Q: The target is a NIPSNAP family protein from Alphaproteobacteria.

Target sequence: MRYELRIYEPQEGRAEALRQRFEQHVLRIFPRHGIEVVGVFAPEPADGRLCYLTRFPDGAASEAAWARFNADAEWRDIKAASEREAGGPLMKAQSVTVLAALRPELALG

Starting antibody Fv, numbered sequentially along each chain: VH: EVQLVESGGGLVKPGGSLKLSCAASGFIVRKKDMSWVRQSPEKRLEWVAEVNKYEDSKYYPDTLTGRFTISRDNAKNTLYLEMTSLRSEDTAMYYCASDVDNKNYWGQGTLVTVSA VL: DIVMTQSPSSLAVSVGEKVTMSCRSSQSLLYGEDIDDELAWFQQKPGQSPKMLIYWASYRESGVPDRFTGSGSGTDFTLTISSVQAEDLAVYYCKQDYKGKTFGGGTKLEIK

Predicted structure:
């Protein structure tokens, strides 16, 4: 099992738009492409970033799943519409940390 | 008006130390991601340090980890780069950079020369 | 470690000509919900600090003329200047931000 911890930093003034796009659209589309979300979080205190953990069978499955998501026409339309409304990208940066369970029994689903 | 002004460069011998400053105006340093970038005499660019506005992440390339330290002084609205164990390959123009209101800004740079 | 390779190392063109230059990464830069590659293009005119032109591979920075276009995805990226102007004399650098932060070696554009 490969886990990916992702942290999204919004563009200034676009944190709410990024969060709403993620919650209303992205989370709904992820399962279509085999992107399994284990948890979704925000820092405390809230600072506009969002964090989430995904898992995949291996790195090849991850790469393929993100490629399929990238090519999804519904997602492309949602992304384009949100960027038009905001005047540019919603995200400034993201970080990805690849993780594995220390032991199989600690990686519960 | 956003401005970034680097200072503290100069000539230093190998093994020496130097602390660079970047004075900012037109924005609050504590509220932005802040970076140091250097350019060698051969014109190669290298991102050498970054601290995020959340103060929970710093970046350094592996080759510089342990020798360079980025920090800031919120009272002075100033970013610093502390460099130790300097080598000839650290000779470069050092810039500070930040994004302010979704636009990228760089200072004019300060020259560091490491030579016997 | 992601290596960014730019080509050509230099070129010279006349005002009004179209210019393309390339940047290749040693690994794909495509990951995540917002599937724009973490790839930026910078312009450095003689005696000046670098200036960002393009971010997320294809988004133009505020105030950058329409003649500058970024394109490409994954490992292969292109900066295009549709009609070169005299003030475009510069070195152009790409930078990836996906794993660490690394620049390409630059492409020097000269005006005939």
């Amino acid at each position: 099992m490969r886990y990916e911890l992702r942290i999204y930093e919004p563009q200034e003034g676009r944190a709410e738009a990024l969060r709403q796009r993620f919650e209303q659209h992205v989370l709904r589309i992820f399962p279509r492409h085999g992107i399994e979300v284990v948890g979704v979080f925000a820092p405390e205190p809230a600072d506009g970033r969002l964090c989430y953990l995904t898992r995949f069978p291996d790195g090849a499955a991850s790469e393929a799943a993100w490629a399929r998501f990238n090519a999804d026409a519904e997602w492309r339309d949602i992304k384009a519409a949100s960027e038009r409304e905001a005047g540019g990208p919603l995200m400034k940066a993201q970080s990805v940390t690849v993780l594995a369970a220390l032991r199989p029994e600690l990686a519960l689903g | 008006e956003v401005q970034l002004v680097e200072s503290g460069g100069g000539l230093v011998k190998p093994g020496g130390s130097l602390k660079l400053s970047c004075a900012a105006s037109g924005f609050i340093v504590r509220k932005k991601d802040m970076s140091w970038v250097r350019q060698s005499p051969e014109k190669r660019l290298e991102w050498v340090a970054e601290v995020n506005k959340y103060e929970d992440s710093k970046y350094y390339p592996d080759t510089l980890t342990g020798r360079f330290t980025i920090s800031r002084d919120n009272a002075k609205n100033t970013l610093y780069l502390e460099m130790t164990s300097l080598r000839s390959e650290d000779t470069a123009m050092y810039y500070c950079a930040s994004d302010v209101d979704n636009k990228n800004y760089w200072g004019q740079g300060t020259l560091v020369t490491v030579s016997a | 470690d992601i290596v960014m390779t730019q080509s050509p190392s230099s070129l010279a063109v006349s005002v009004g000509e179209k210019v393309t230059m390339s940047c290749r990464s040693s690994q794909s830069l495509l990951y995540g919900e917002d599937i724009d590659d973490e790839l930026a293009w910078f312009q450095q005119k003689p005696g000046q600090s670098p200036k960002m032109l393009i971010y997320w591979a294809s988004y133009r920075e505020s105030g950058v003329p329409d003649r500058f276009t970024g394109s490409g995805s994954g490992t292969d990226f292109t900066l295009t200047i549709s009609s070169v102007q005299a003030e475009d004399l510069a070195v152009y650098y790409c930078k990836q931000d996906y794993k660490g932060k690394t620049f390409g070696g630059g492409t020097k554009l000269e005006i005939k």

A: Everything said here about binding comes from computed structures, with nothing measured.

Q: What does heavy-chain Tyr54→Phe + heavy-chain Asp101→Gly + light-chain Tyr55→Arg do to the starting design?

A: It makes a poorer predicted binder. Phe54 still lies against target Glu9, Asp47 and Arg49, and Gly101 keeps the backbone hydrogen bond to target Glu12, but Arg55 loses the tyrosine's contact with target Pro89. Salt bridges from heavy-chain Asp56 and Asp99 to target Arg49 and Lys92 also disappear. No single edit can be blamed, and the starting design remains the baseline.

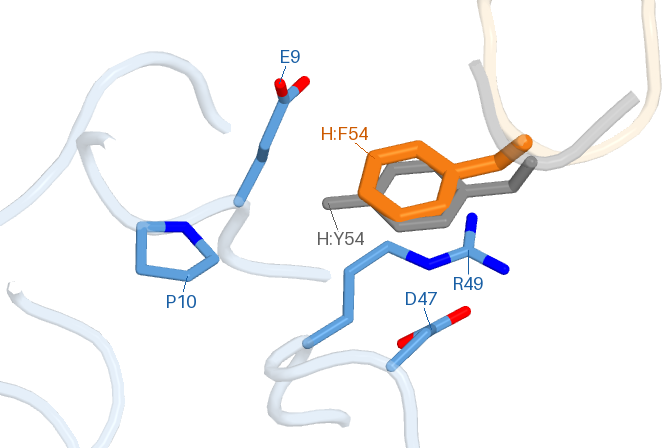
Heavy-chain Tyr54→Phe near target Glu9, Asp47 and Arg49, with the old side chain gray, the new one orange and target residues blue. Dashes in these pictures mark polar contacts in a single prediction; a bond that most other predictions lack is treated as absent in the text.

Q: What about light-chain Glu33→Ala, in CDR-L1?

A: This mutant is a better predicted binder and becomes the baseline. The glutamate had a salt bridge to target Arg21 and a hydrogen bond to target Tyr8, but sat among the target's hydrophobic Val26, Phe69 and Trp75. Alanine nestles against target Phe30, Trp66 and Phe69. Burying a charge in such surroundings probably costs more than its polar bonds repay.

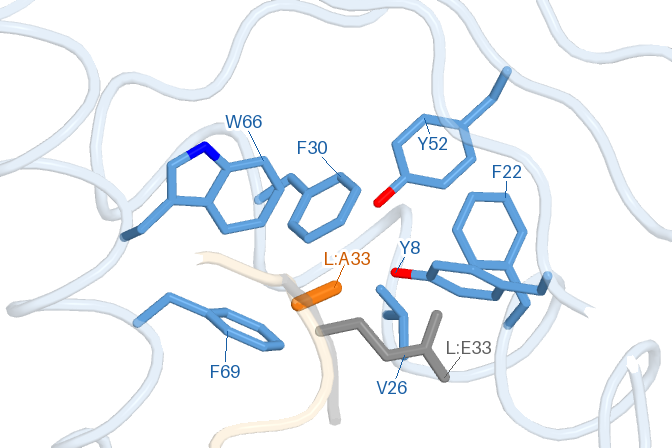
Light-chain Glu33→Ala among target Tyr8, Phe30, Trp66 and Phe69.

Q: And heavy-chain Arg30→Ser?

A: Predicted binding is about the same, so the baseline stands. Neither side chain at this CDR-H1 position makes lasting contact with the target, which may explain the indifference.

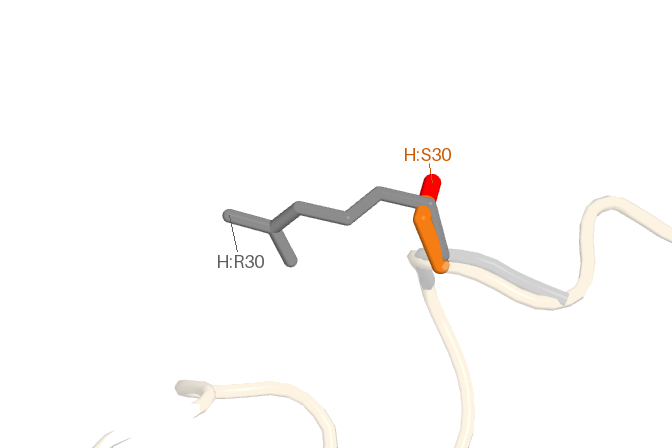
Heavy-chain Arg30→Ser, with no target residue near enough to draw.

Q: How does heavy-chain Asn102→Arg + light-chain Ile35→Gly + light-chain Tyr59→His fare?

A: It is a poorer predicted binder and is dropped. Arg102 keeps the hydrogen bond to the backbone of target Glu12 but brings positive charge near target Arg14. Gly35 gains a backbone hydrogen bond to target Asn70, which isoleucine only grazed. His59 retains contact with target Pro89 but loses the tyrosine's hydrogen bond and packing with target Glu83, one plausible cost among these changes.

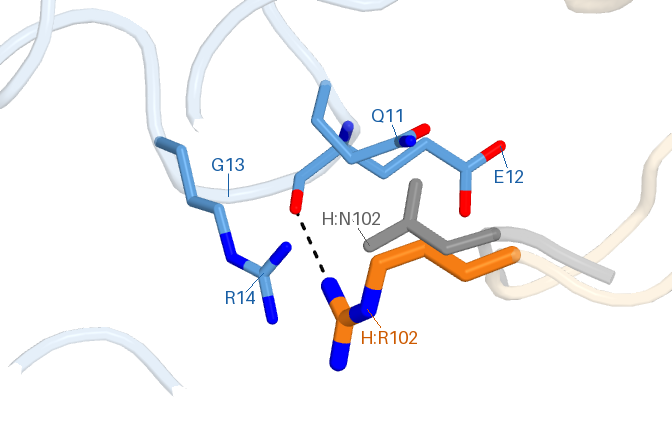
Heavy-chain Asn102→Arg beside target Gln11, Glu12 and Arg14.

Q: What happens with heavy-chain Asn52→Lys + Asp101→Lys + Asn102→Arg?

A: The result is a much poorer predicted binder, and it is discarded. In the baseline, Asn52 skims target Arg49, while Asp101 and Asn102 hydrogen-bond to target Glu12. The mutant has no reliable docking position, so its contacts cannot be read. So much added positive charge near target Arg49 and Arg14 may be unwelcome.

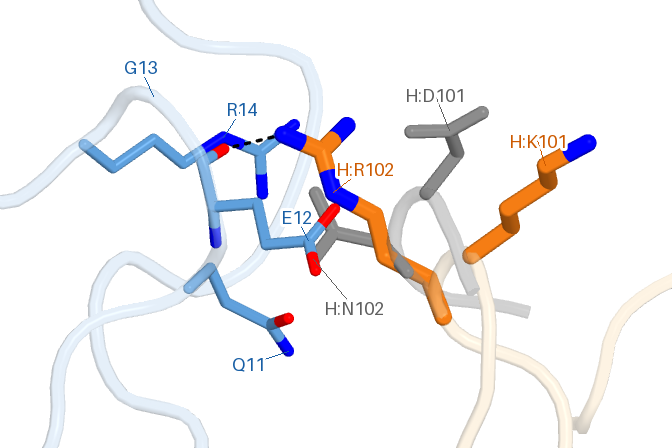
Heavy-chain Asn102→Arg and Asp101→Lys with target Gln11, Glu12 and Arg14.

Q: What about heavy-chain Tyr54→Leu alone?

A: That gives a much poorer predicted binder, so the tyrosine stays. Its CDR-H2 ring rests on target Glu9, Asp47 and Arg49, whereas with leucine no trustworthy arrangement emerges. A broad, flat ring probably suits this charged patch better than a branched aliphatic group.

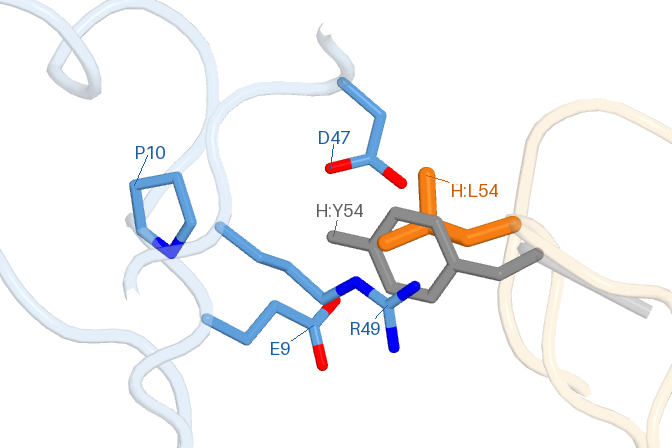
Heavy-chain Tyr54→Leu with target Glu9, Asp47 and Arg49.

Q: How does light-chain Gly32→Leu + Ile35→Gly + Tyr55→Ile turn out?

A: A better predicted binder results, and all three edits enter the baseline. Where glycine only brushed the target, Leu32 presses against target Trp66, a natural hydrophobic partner. Gly35 again forms a backbone hydrogen bond to target Asn70, while Ile55 has only faint contact with target Pro89, where tyrosine packed. The CDR-L1 gains may outweigh that loss, though this mutant cannot separate them.

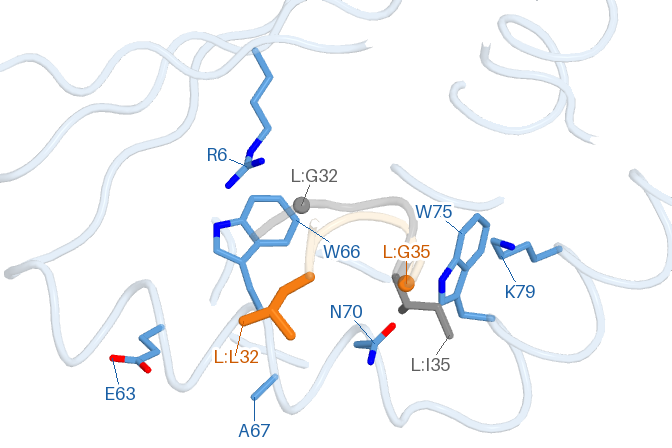
Light-chain Gly32→Leu and Ile35→Gly near target Trp66, Ala67 and Asn70.

Q: What does heavy-chain Asp56→Arg do?

A: It yields a poorer predicted binder and is not kept. Aspartate forms a salt bridge with target Arg49; arginine carries the same charge as that partner and finds no stable contact. Heavy-chain Glu55 pairs with Arg49 instead, apparently without making up the difference.

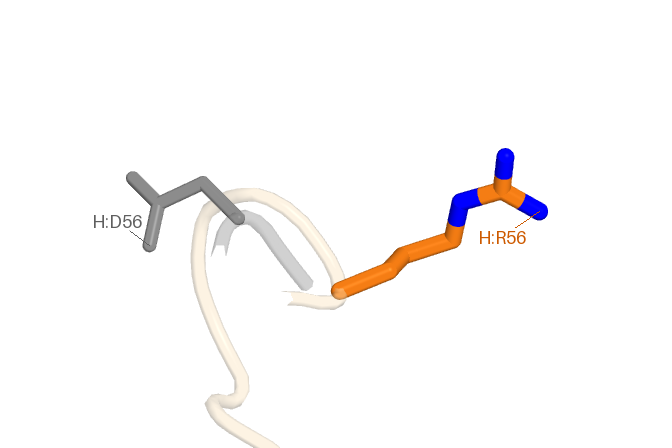
Heavy-chain Asp56→Arg, with the old binder overlaid on the new pose and no target residue within drawing range.

Q: And heavy-chain Tyr54→His + heavy-chain Asp56→Gln + light-chain Ala33→Met?

A: This is a poorer predicted binder, leaving the baseline unchanged. His54 keeps the ring's packing and adds hydrogen bonds to target Glu9 and Asp47. Met33 extends to target Tyr8, Phe30 and Phe69. Neutral Gln56, however, gives up the salt bridge to target Arg49, which again passes to heavy-chain Glu55. That loss may contribute, but any of the edits could be responsible.

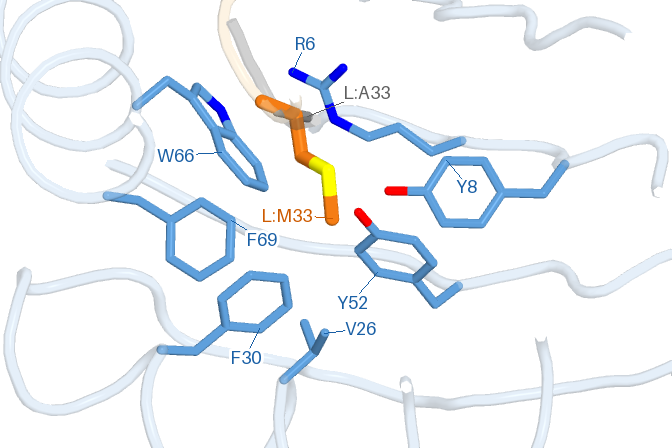
Light-chain Ala33→Met among target Tyr8, Phe30, Trp66 and Phe69.

Q: What comes of heavy-chain Val100→Tyr, in CDR-H3?

A: The mutant is a much poorer predicted binder and is set aside. Both residues merely graze target Glu12, but neighboring heavy-chain Asn102 stops packing against target Gln11 and Glu12. The larger ring may disturb the loop, although the contacts do not fully explain so large a drop.

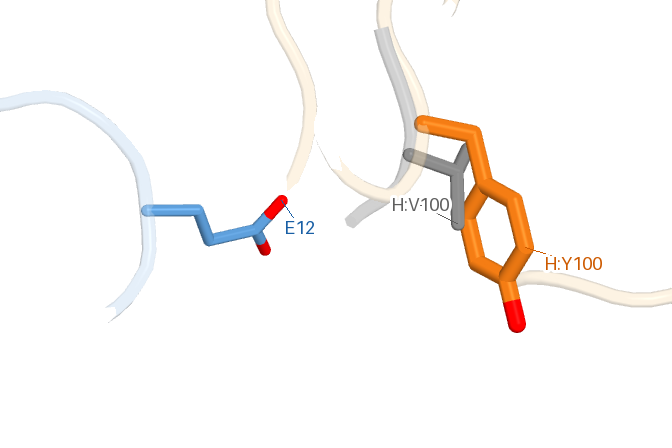
Heavy-chain Val100→Tyr near target Glu12.

Q: What about heavy-chain Asn52→Glu?

A: It makes a poorer predicted binder, so asparagine stays. Asn52 lightly touches target Arg49, yet glutamate forms no salt bridge there, or any other lasting contact, and the antibody docks differently. A nearby opposite charge does not guarantee a pairing.

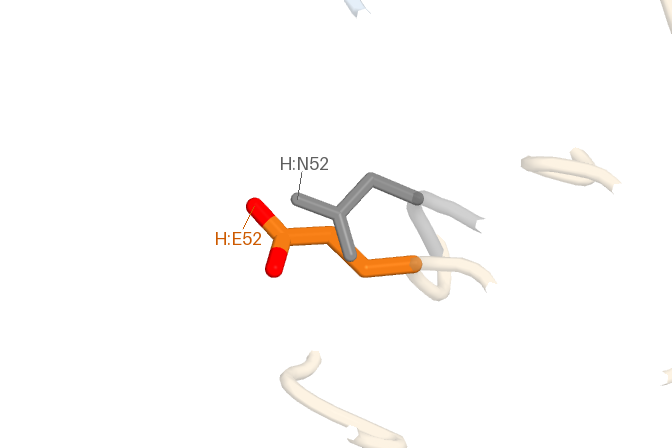
Heavy-chain Asn52→Glu, with the old binder overlaid on the new pose and no target residue close enough to show.

Q: How does heavy-chain Tyr54→Val compare?

A: Valine gives a poorer predicted binder and is rejected. The tyrosine's packing on target Glu9, Asp47 and Arg49 vanishes, and the binding orientation changes. Together with the leucine result, this suggests that aliphatic side chains cannot stand in for the ring.

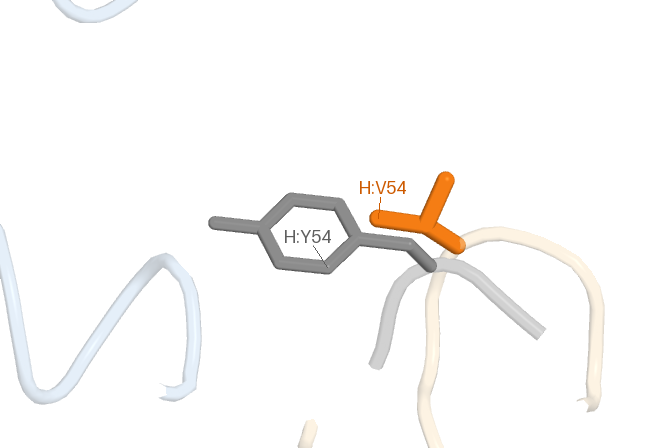
Heavy-chain Tyr54→Val, with the old binder overlaid on the new pose and no target residue near enough to appear.

Q: And light-chain Trp56→Leu, in CDR-L2?

A: This one is a better predicted binder and becomes the baseline. Leucine keeps the contact with target Pro89 but gives up tryptophan's hydrogen bond to the backbone of target Met91. Meanwhile, light-chain Leu32 gains contact with target Ala67. The smaller side chain may let the light chain settle more comfortably.

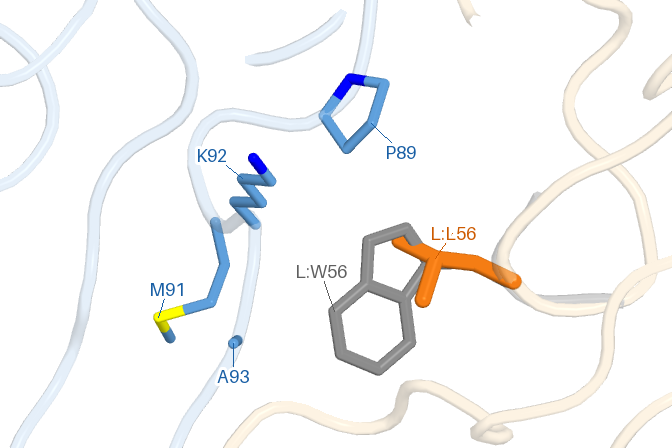
Light-chain Trp56→Leu beside target Pro89, Met91 and Lys92.

Q: What does heavy-chain Tyr54→His + light-chain Leu32→Val + light-chain Ala33→Val do?

A: It produces a much poorer predicted binder, and the baseline holds. His54 hydrogen-bonds to target Glu9 and Asp47 but no longer packs against Glu9. Val32 keeps target Trp66 while losing Ala67 and Asn70, and Val33 adds contact with target Tyr8. The bridge from heavy-chain Asp56 to target Arg49 and the hydrogen bond from light-chain Asp34 to target Gln94 also go. New polar contacts elsewhere apparently fail to compensate, and no edit is isolated.

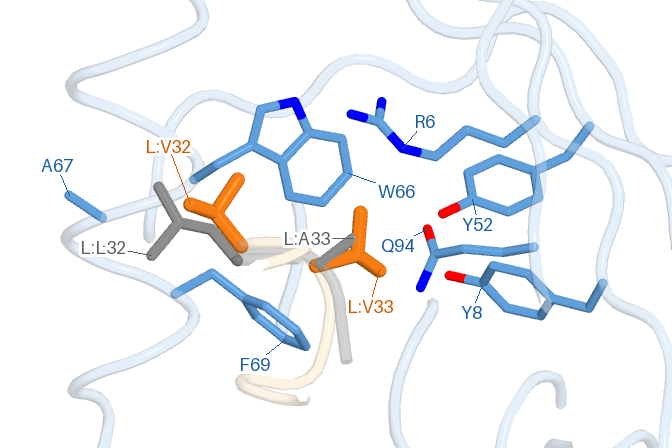
Light-chain Ala33→Val and Leu32→Val near target Arg6, Tyr8, Trp66 and Ala67.

Q: What about heavy-chain Asn102→Arg + light-chain Tyr31→Trp + light-chain Ala33→Ser?

A: Together they make a better predicted binder and are carried forward. Ser33 stays against target Trp66 and adds hydrogen bonds to target Arg6 and Gln94, so a small uncharged hydroxyl seems to fit. Trp31 covers target Gln94 and Val96, as tyrosine did. Arg102 keeps the bond to target Glu12's backbone and trades contact with Gln11 for Arg14, despite their matching charges. Arg102 also appeared in poorer mutants, so its own contribution is unclear.

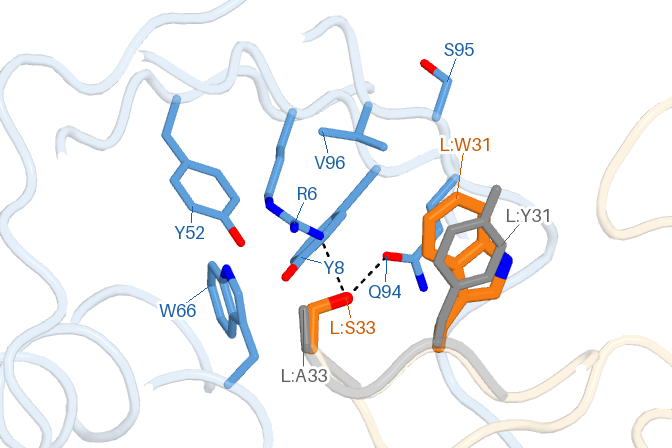
Light-chain Ala33→Ser and Tyr31→Trp with target Arg6, Trp66, Gln94 and Val96.

Q: And heavy-chain Asp101→Met?

A: The mutant is neither a better nor a poorer predicted binder, and aspartate stays. Methionine removes a negative charge near target Glu12 and packs against it, while the backbone hydrogen bond persists. That bond, which glycine also made, may matter more than the side chain.

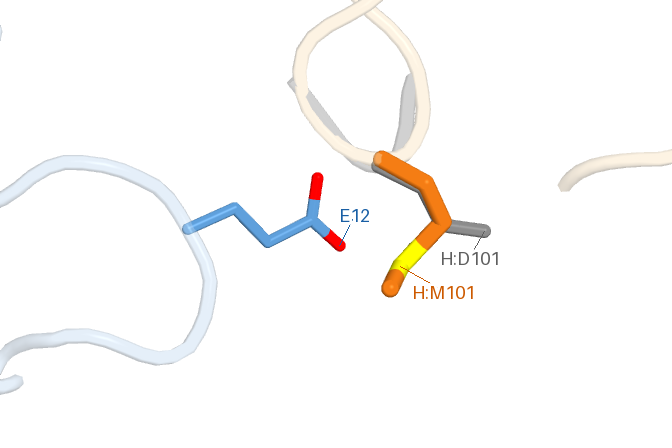
Heavy-chain Asp101→Met beside target Glu12.

Q: What happens with light-chain Leu32→Gly?

A: It is a poorer predicted binder, so leucine remains. Packing against target Trp66, Ala67 and Asn70 is lost, and new hydrogen bonds from the loop to target Asn70 and Tyr8 do not appear to replace it. This single edit supports a real role for Leu32 in the predicted interface.

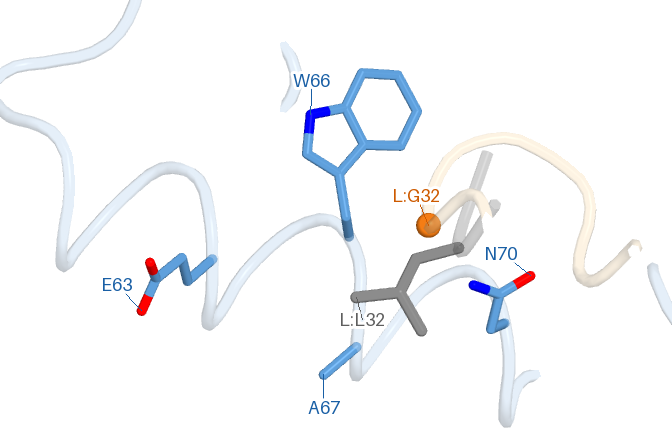
Light-chain Leu32→Gly near target Trp66, Ala67 and Asn70.

Q: Which design is best overall?

A: The baseline with heavy-chain Asn102→Arg and light-chain Tyr31→Trp + Gly32→Leu + Glu33→Ser + Ile35→Gly + Tyr55→Ile + Trp56→Leu. It is a far better predicted binder than the start, with a confidently modelled interface.

Final sequence: VH: EVQLVESGGGLVKPGGSLKLSCAASGFIVRKKDMSWVRQSPEKRLEWVAEVNKYEDSKYYPDTLTGRFTISRDNAKNTLYLEMTSLRSEDTAMYYCASDVDRKNYWGQGTLVTVSA VL: DIVMTQSPSSLAVSVGEKVTMSCRSSQSLLWLSDGDDELAWFQQKPGQSPKMLIILASYRESGVPDRFTGSGSGTDFTLTISSVQAEDLAVYYCKQDYKGKTFGGGTKLEIK

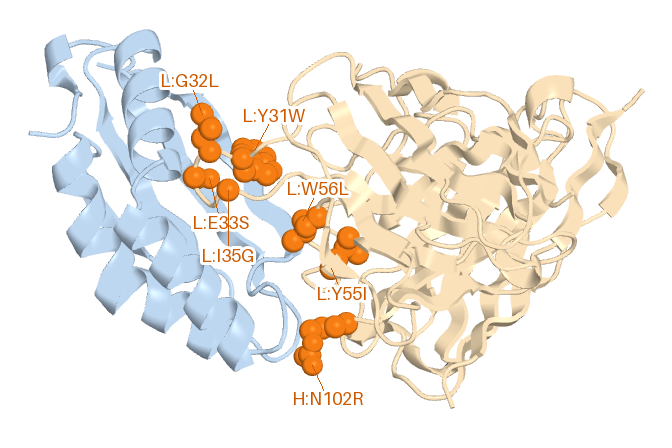
The final complex, with the target pale blue, the binder pale orange and side chains that differ from the start as orange spheres.

Q: What does this target want from a binder?

A: On the light chain, the predictions favor leucine at 32 against the target's Trp66 helix, a small uncharged residue at 33, and leucine over tryptophan at 56 beside target Pro89. The best design also has an aromatic ring at 31 over target Val96, Asp34 bonded to target Gln94, and Asp36 and Tyr59 engaging target Lys79 and Glu83, though none was tested alone.

On the heavy chain, they favor tyrosine at 54 and aspartate at 56 around target Arg49. Lys32 and positions 101 and 102 hold target Glu12, while Asp33 and Asp99 pair with target Lys92. They disfavor glutamate at light-chain 33 and, on the heavy chain, a charge at 52, aliphatic residues at 54, arginine at 56 and a bulky ring at 100.